Mutating an antibody Fv against a bacterial glutaredoxin-like protein

The target, a glutaredoxin-like protein from bacteria: MAELTLYKFDTCPFCRKVMAYIDEAWPKDKPIAYRDVRREADAYDELLRIGGMTQVPCLVIDGVPLYESDDIVAWLAAHKDE

The starting Fv, with heavy (HC) and light (LC) chains each numbered sequentially: VH: EVQLVESGGGLVQPGGSLRLSCAASGFNLRNQEIHWVRQAPGKGLEWVAYIYGLGGDISYADSVKGRFTISADTSKNTAYLQMNSLRAEDTAVYYCARKEKPDNPDYTFAYWGQGTLVTVSS VL: DIQMTQSPSSLSASVGDRVTITCRASQSVSVRVAWYQQKPGKAPKLLIYSTAILQSGVPSRFSGSRSGTDFTLTISSLQPEDFATYYCQQDFVLPLTFGQGTKVEIK

This is the structural model for those sequences.
Amino acid sequence: MAELTLYKFDTCPFCRKVMAYIDEAWPKDKPIAYRDVRREADAYDELLRIGGMTQVPCLVIDGVPLYESDDIVAWLAAHKDE
Amino acid sequence: EVQLVESGGGLVQPGGSLRLSCAASGFNLRNQEIHWVRQAPGKGLEWVAYIYGLGGDISYADSVKGRFTISADTSKNTAYLQMNSLRAEDTAVYYCARKEKPDNPDYTFAYWGQGTLVTVSS
Amino acid sequence: DIQMTQSPSSLSASVGDRVTITCRASQSVSVRVAWYQQKPGKAPKLLIYSTAILQSGVPSRFSGSRSGTDFTLTISSLQPEDFATYYCQQDFVLPLTFGQGTKVEIK
Repeated sequence: MAELTLYKFDTCPFCRKVMAYIDEAWPKDKPIAYRDVRREADAYDELLRIGGMTQVPCLVIDGVPLYESDDIVAWLAAHKDE
Repeated sequence: EVQLVESGGGLVQPGGSLRLSCAASGFNLRNQEIHWVRQAPGKGLEWVAYIYGLGGDISYADSVKGRFTISADTSKNTAYLQMNSLRAEDTAVYYCARKEKPDNPDYTFAYWGQGTLVTVSS
Repeated sequence: DIQMTQSPSSLSASVGDRVTITCRASQSVSVRVAWYQQKPGKAPKLLIYSTAILQSGVPSRFSGSRSGTDFTLTISSLQPEDFATYYCQQDFVLPLTFGQGTKVEIK
């Protein structure tokens, strides 16, 4: 099972799209860790280190960053049954 | 092209009121945080307030809390700063400012208006 | 609130000089410091954010670094267009706070 971490902040509209998809359609028994880059100083530092930029939402899949909310939703949709 | 244009500055007596406008073009105000930053003549920069989109998150500096109200009208793509109970120390150039992208978690400002001068004097 | 203390308040320099401006935060701000340039009668211009990331269109002679709560803006070879006032800003927590500014003048 892939290790999934979503980097986000609450007022980001693209983050809200991804989080809404997860709430509506992602299996509740498959954990996604949420990291808030505005509230958690270490989350901001981690995102900058992993991706080289501060763009959110960012889904980190086994340590590999995936950007763009539509691509993130597509990846989640394709992997929800695995 | 992203542009921000402030207006509504002027001379006002202590205790008076002014409403500043920040007219936005080249982007949809609904999707952005708009900040007000002021600069007293010959002095440094002071953050004043921000609003996110259509009445979302709002925050004020302690120096203006209870006297200033930030708002936005997305049909006019314009943010406002209603300033009441003005004091001499509110004299400044007022800038509205925006971060580069809505998906940037930073509170750093890539876009600024030209500023509008507010003078509070008897 | 987090205070940002800049030094020096002013300096004089010649074209080609290496210029260093420092900014100290009163408490930890992680890497969350930005630098702005401001010329008289103009709005500030963002140079650097997150300590060391150059804003698009900013020349590579500008750089930023951090040691704990001390942050540094460096101009490696000062150009005529670099004579301005520089401000640091923390964006770690609200309220956002700026340093008092450093005026860089022609010697």

All structures and outcomes here were computed predictions, and none was confirmed by experiment.

Round 1. Grafting HC P105G onto the starting design left its predicted grip about the same. In CDR-H3, the proline had rested against target F9, V37, Y44 and T54. Glycine gave up that packing but kept the backbone hydrogen bond to target R38 and added bonding to target T54, which may have compensated. The starting design was retained.

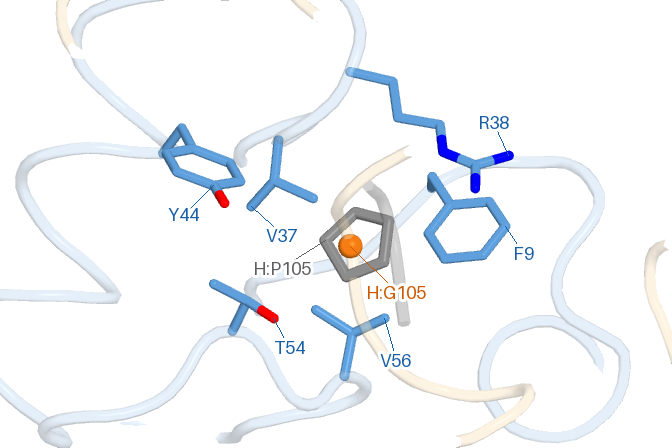
HC P105G near target F9, V37, R38, Y44 and T54, with the old side chain gray, the new one orange and target residues blue. Throughout, dashed lines are the polar contacts of just the one model drawn; the text goes by what most predictions agree on, which may be fewer bonds.

Round 2. The predicted verdict on HC P105I with HC Y107H was reduced binding. The proline's packing and the tyrosine's contact with target R38 gave way to a complex that could not be modelled reliably. Branched isoleucine may have crowded the site, but either CDR-H3 mutation could have been responsible. Both were dropped.

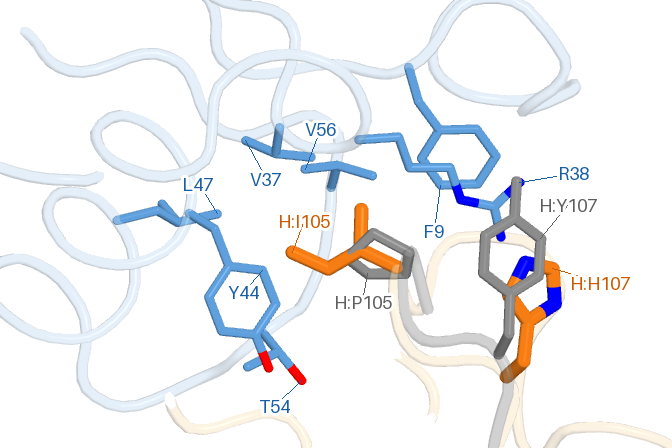
HC P105I and HC Y107H with target V37, R38, Y44 and T54.

Round 3. Against the best design so far, LC S50W was predicted to make a poorer binder. The CDR-L2 serine had hydrogen-bonded to target Y44, whereas the tryptophan variant had no dependable placement. A large ring probably did not fit where a small hydroxyl had served, and serine stayed.

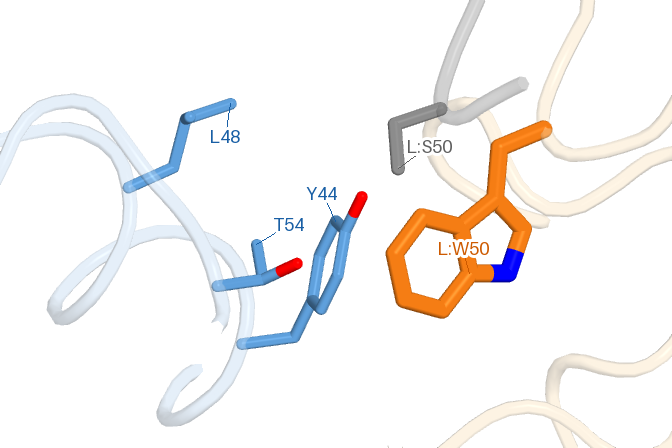
LC S50W beside target Y44, L48 and T54.

Round 4. From what the model said, HC K99M with HC D103N likely enhanced binding. In CDR-H3, the lysine had held a positive charge near target R38; neutral methionine only grazed that arginine, presumably easing the repulsion. Asparagine preserved the aspartate's packing on target F14 and its main-chain pairing with target V56, and added a side-chain hydrogen bond to that valine's backbone. Either change could explain the gain, and both were carried forward.

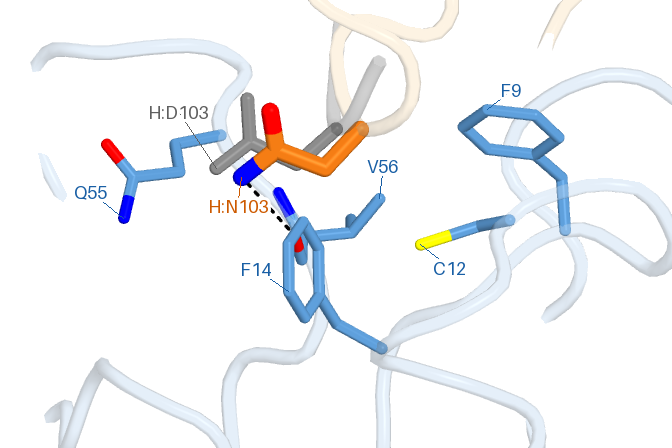
HC D103N among target F14, Q55 and V56.

Round 5. Adding HC P105A and HC Y107R to the best design so far improved its predicted grip. Alanine lost the proline's contact with target F9 but still packed against target V37, Y44 and T54. It also gained a main-chain hydrogen bond with target T54, plausibly because alanine, like glycine, has the backbone NH that proline lacks. Arginine lay against target R38 as tyrosine had, despite their like charges. Elsewhere, HC N104 gained a backbone hydrogen bond to target R38, while the bonds from HC E33 to target T11 and HC D106 to target Y44 disappeared. Both mutations were kept, their separate contributions unknown.

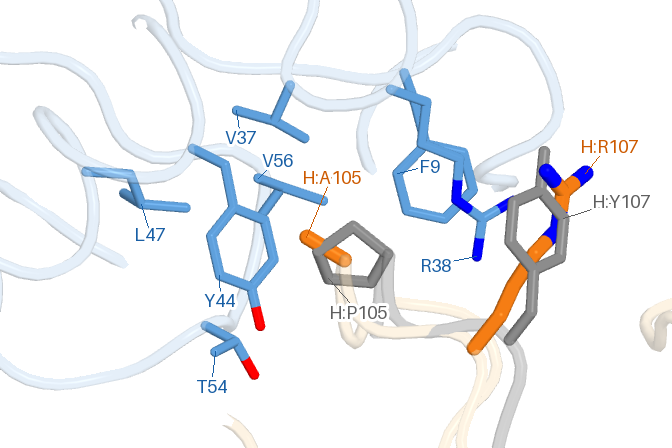
HC P105A and HC Y107R with target F9, V37, R38, Y44 and T54.

Round 6. The computed verdict on LC R32Q was improved binding. This CDR-L1 position packed against target Y44 before and after, and nearby LC S30 lost its hydrogen bond to target D45. The contacts did not explain the gain, though a shorter, neutral side chain apparently suited the spot. Glutamine was carried forward.

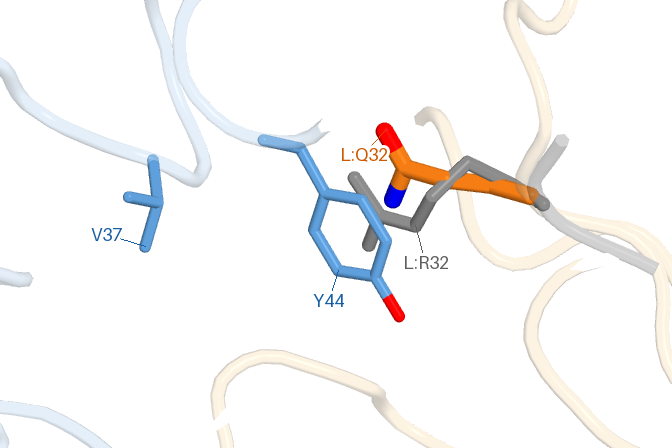
LC R32Q near target V37 and Y44.

Round 7. Compared with the best design so far, HC N104T with LC V31N was predicted to give a poorer binder. In CDR-H3, threonine kept the backbone bond to target R38 and added a hydrogen bond to target T54. In CDR-L1, asparagine traded valine's packing on target Y44 for a hydrogen bond to target D45, which LC S30 also bonded again. Polar groups must shed water to pair, so the new bonds may not have repaid the lost packing. Neither mutation was kept.

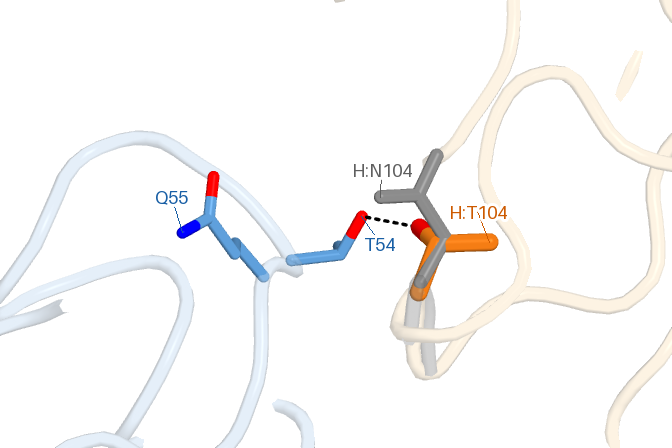
HC N104T beside target T54 and Q55.

Round 8. According to the model, HC D106K with LC F92L likely diminished binding greatly. The CDR-H3 aspartate had leaned on target Y44 and hydrogen-bonded to target T54, while the CDR-L3 phenylalanine had covered target A41. No trustworthy arrangement emerged for the variant. Charge reversal within the interface was a plausible cause, though losing the aromatic ring could also have mattered. Both were discarded.

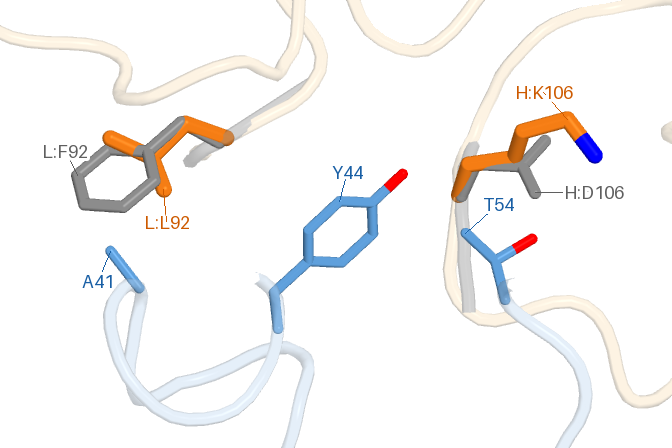
HC D106K and LC F92L with target A41, Y44 and T54.

Round 9. Grafting LC Y49F and LC S50T onto the best design so far loosened its predicted grip. Framework position LC 49 only brushed target T54 with either ring. Threonine kept serine's hydrogen bond to target Y44 and added packing on target Y44 and T54. These contacts offered no clear reason for the decline, although tight space at LC 50 would also fit the tryptophan result. The pair was dropped.

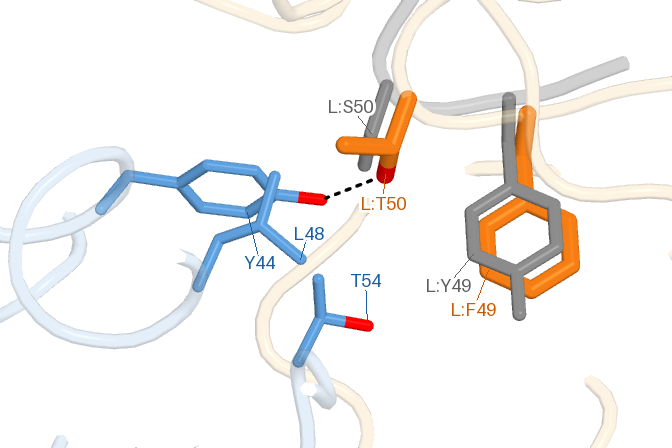
LC Y49F and LC S50T near target Y44, L48 and T54.

Round 10. The predicted verdict on HC A105Q was sharply reduced binding. Alanine had nestled among target V37, Y44 and T54, but with glutamine the Fv could not be placed with confidence. This lone mutation suggested that the site had little room for a long, polar side chain. Alanine stayed.

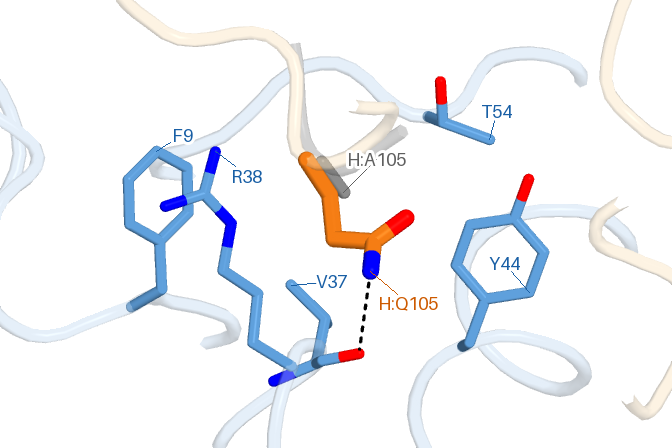
HC A105Q among target V37, R38, Y44 and T54.

Round 11. Against the best design so far, HC D106Q with LC S50K was predicted to make a far poorer binder. Aspartate and serine had both engaged target Y44, and the variant's contacts were too uncertain to read. Longer side chains and a more positive charge may have disturbed that patch, consistent with earlier rounds at both positions. Neither mutation was tested alone or retained.

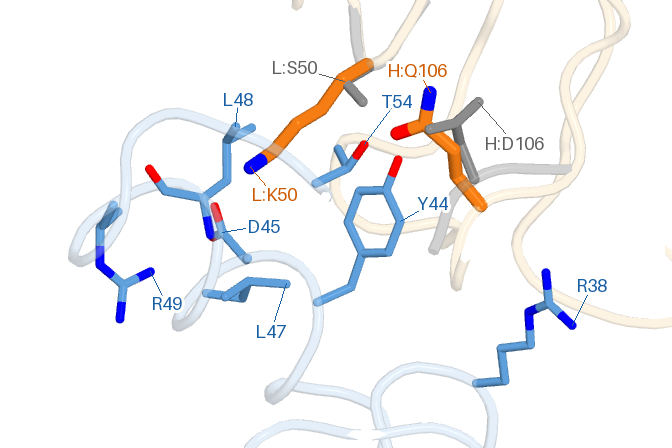
HC D106Q and LC S50K, laid onto the earlier design's pose, near target Y44, D45, L48 and T54.

Round 12. From what the model said, HC E33Q with HC A105V likely weakened binding severely. The CDR-H1 glutamate had formed a salt bridge with target R38, which neutral glutamine cannot make, and valine put a branch where alanine had fitted. Either could have hurt, and there was no reliable structure to inspect. Both were rejected.

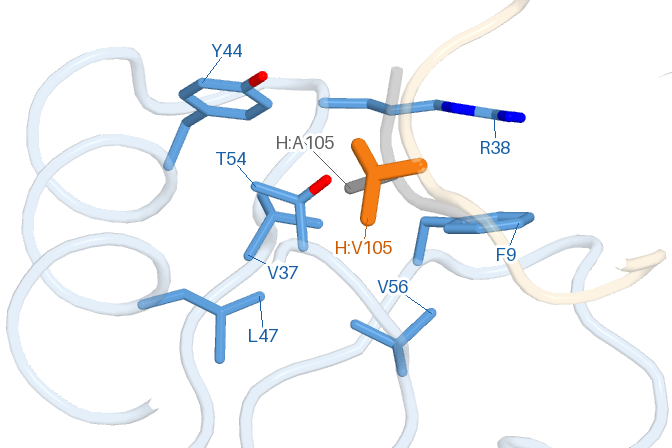
HC A105V with target V37, R38, Y44 and T54.

Round 13. Introducing HC Y52N and HC R107A greatly loosened the predicted grip. The CDR-H2 tyrosine had packed against target T11 and hydrogen-bonded to its backbone, while the arginine had lain along target R38. Shortening both may have removed too much contact surface, but the model settled on no convincing complex. The pair was set aside.

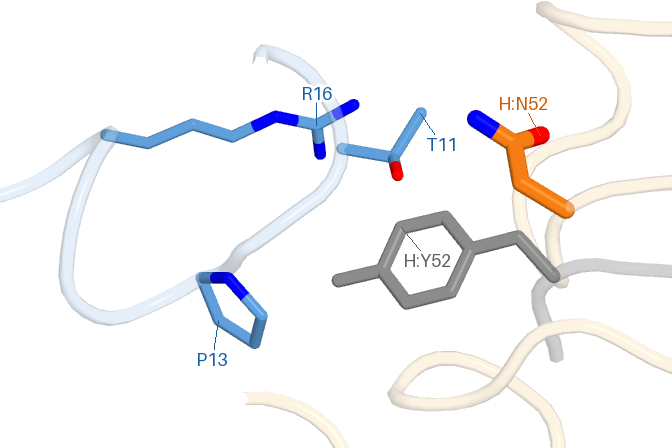
HC Y52N near target T11, P13 and R16.

Round 14. The computed verdict on HC P102I with HC N103L was much reduced binding. In CDR-H3, proline had only skimmed target F9 and F14, whereas isoleucine pressed on target P13. Leucine packed against target F14 and Q55 and kept the main-chain pairing with target V56, but lost asparagine's side-chain hydrogen bond. That loss, or the loss of proline's rigidity, may have outweighed the extra packing. Neither was kept.

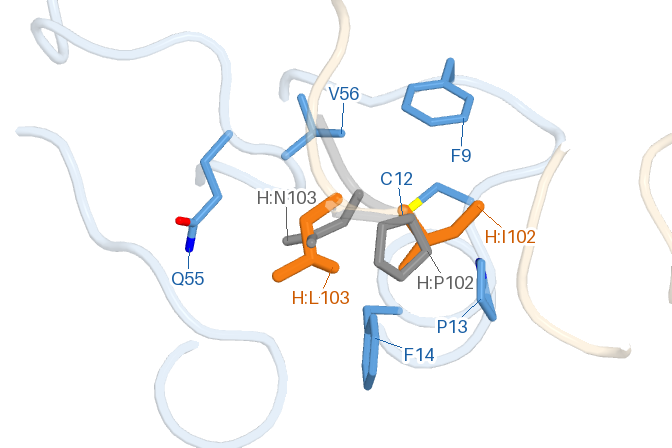
HC P102I and HC N103L among target P13, F14, Q55 and V56.

Round 15. Against the best design so far, HC Y52L with LC I53L was predicted to make a better binder. HC L52 still packed against target T11 without tyrosine's hydrogen bond, and HC D57 lost touch with that threonine. In CDR-L2, leucine met target L48 as isoleucine had. The contacts did not account for the gain, though a better nonpolar fit at either site was possible. Both mutations were carried forward.

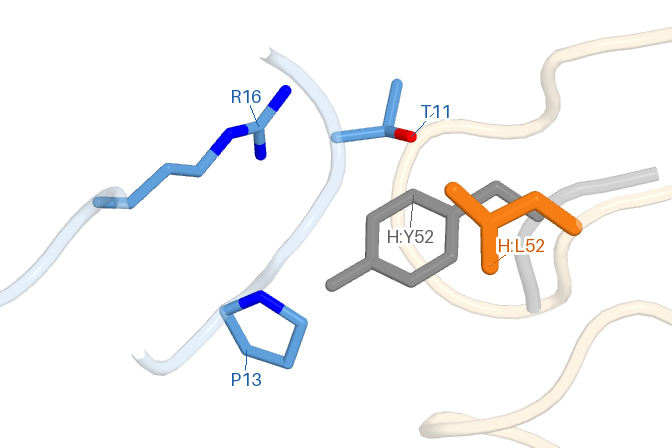
HC Y52L near target T11, P13 and R16.

Round 16. By the model's account, HC N28T likely had little or no effect on binding. Neither residue at this CDR-H1 position made a consistent contact with the target, which probably explained the result, although nearby HC N31 gained packing on target P13. The mutation was not adopted.

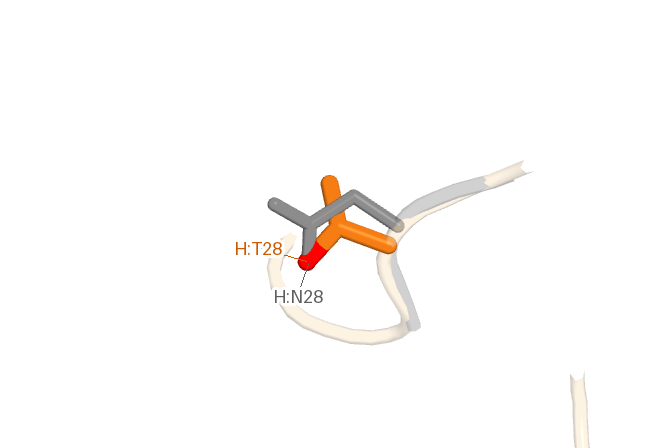
HC N28T, with no target residue close enough to be drawn.

The best design overall came from round 15: VH: EVQLVESGGGLVQPGGSLRLSCAASGFNLRNQEIHWVRQAPGKGLEWVAYILGLGGDISYADSVKGRFTISADTSKNTAYLQMNSLRAEDTAVYYCARMEKPNNADRTFAYWGQGTLVTVSS VL: DIQMTQSPSSLSASVGDRVTITCRASQSVSVQVAWYQQKPGKAPKLLIYSTALLQSGVPSRFSGSRSGTDFTLTISSLQPEDFATYYCQQDFVLPLTFGQGTKVEIK

It carried HC Y52L, K99M, D103N, P105A and Y107R, together with LC R32Q and I53L. It was predicted to bind far better than the starting design, with moderate confidence in the modelled interface.

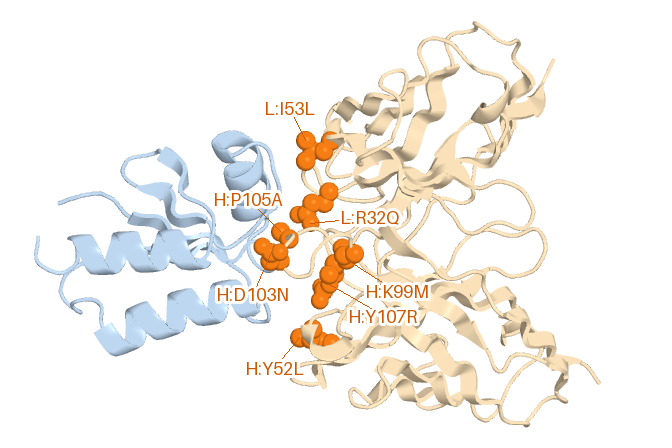
The whole final complex, with the target pale blue, the binder pale orange and side chains that differ from the start as orange spheres.

The predictions favored an interface carried by HC 103 to 107, with backbone hydrogen bonds to target R38, T54 and V56. At HC 103, they favored designs with an amide able to bond to the target's backbone. HC 105 appeared to need a compact residue: alanine, glycine and proline were accommodated, while designs with valine, isoleucine or glutamine fared worse. Around target R38, the favored combination was acidic HC E33, neutral HC M99 and a long packing side chain at HC 107, where positive charge was tolerated.

Around target Y44, the predictions favored acidic HC D106, small polar LC S50, nonpolar LC V31 and neutral LC Q32, the only gain traced to a single mutation. Hydrophobic HC L52, LC L53 and LC F92 completed the interface against target T11, L48 and A41, respectively. Bulk at HC 105 or LC 50 was the clearest thing to avoid, followed by replacing HC E33 or HC D106, for which the evidence came only from paired mutations. Extra hydrogen bonds or packing did not by themselves ensure better predicted binding.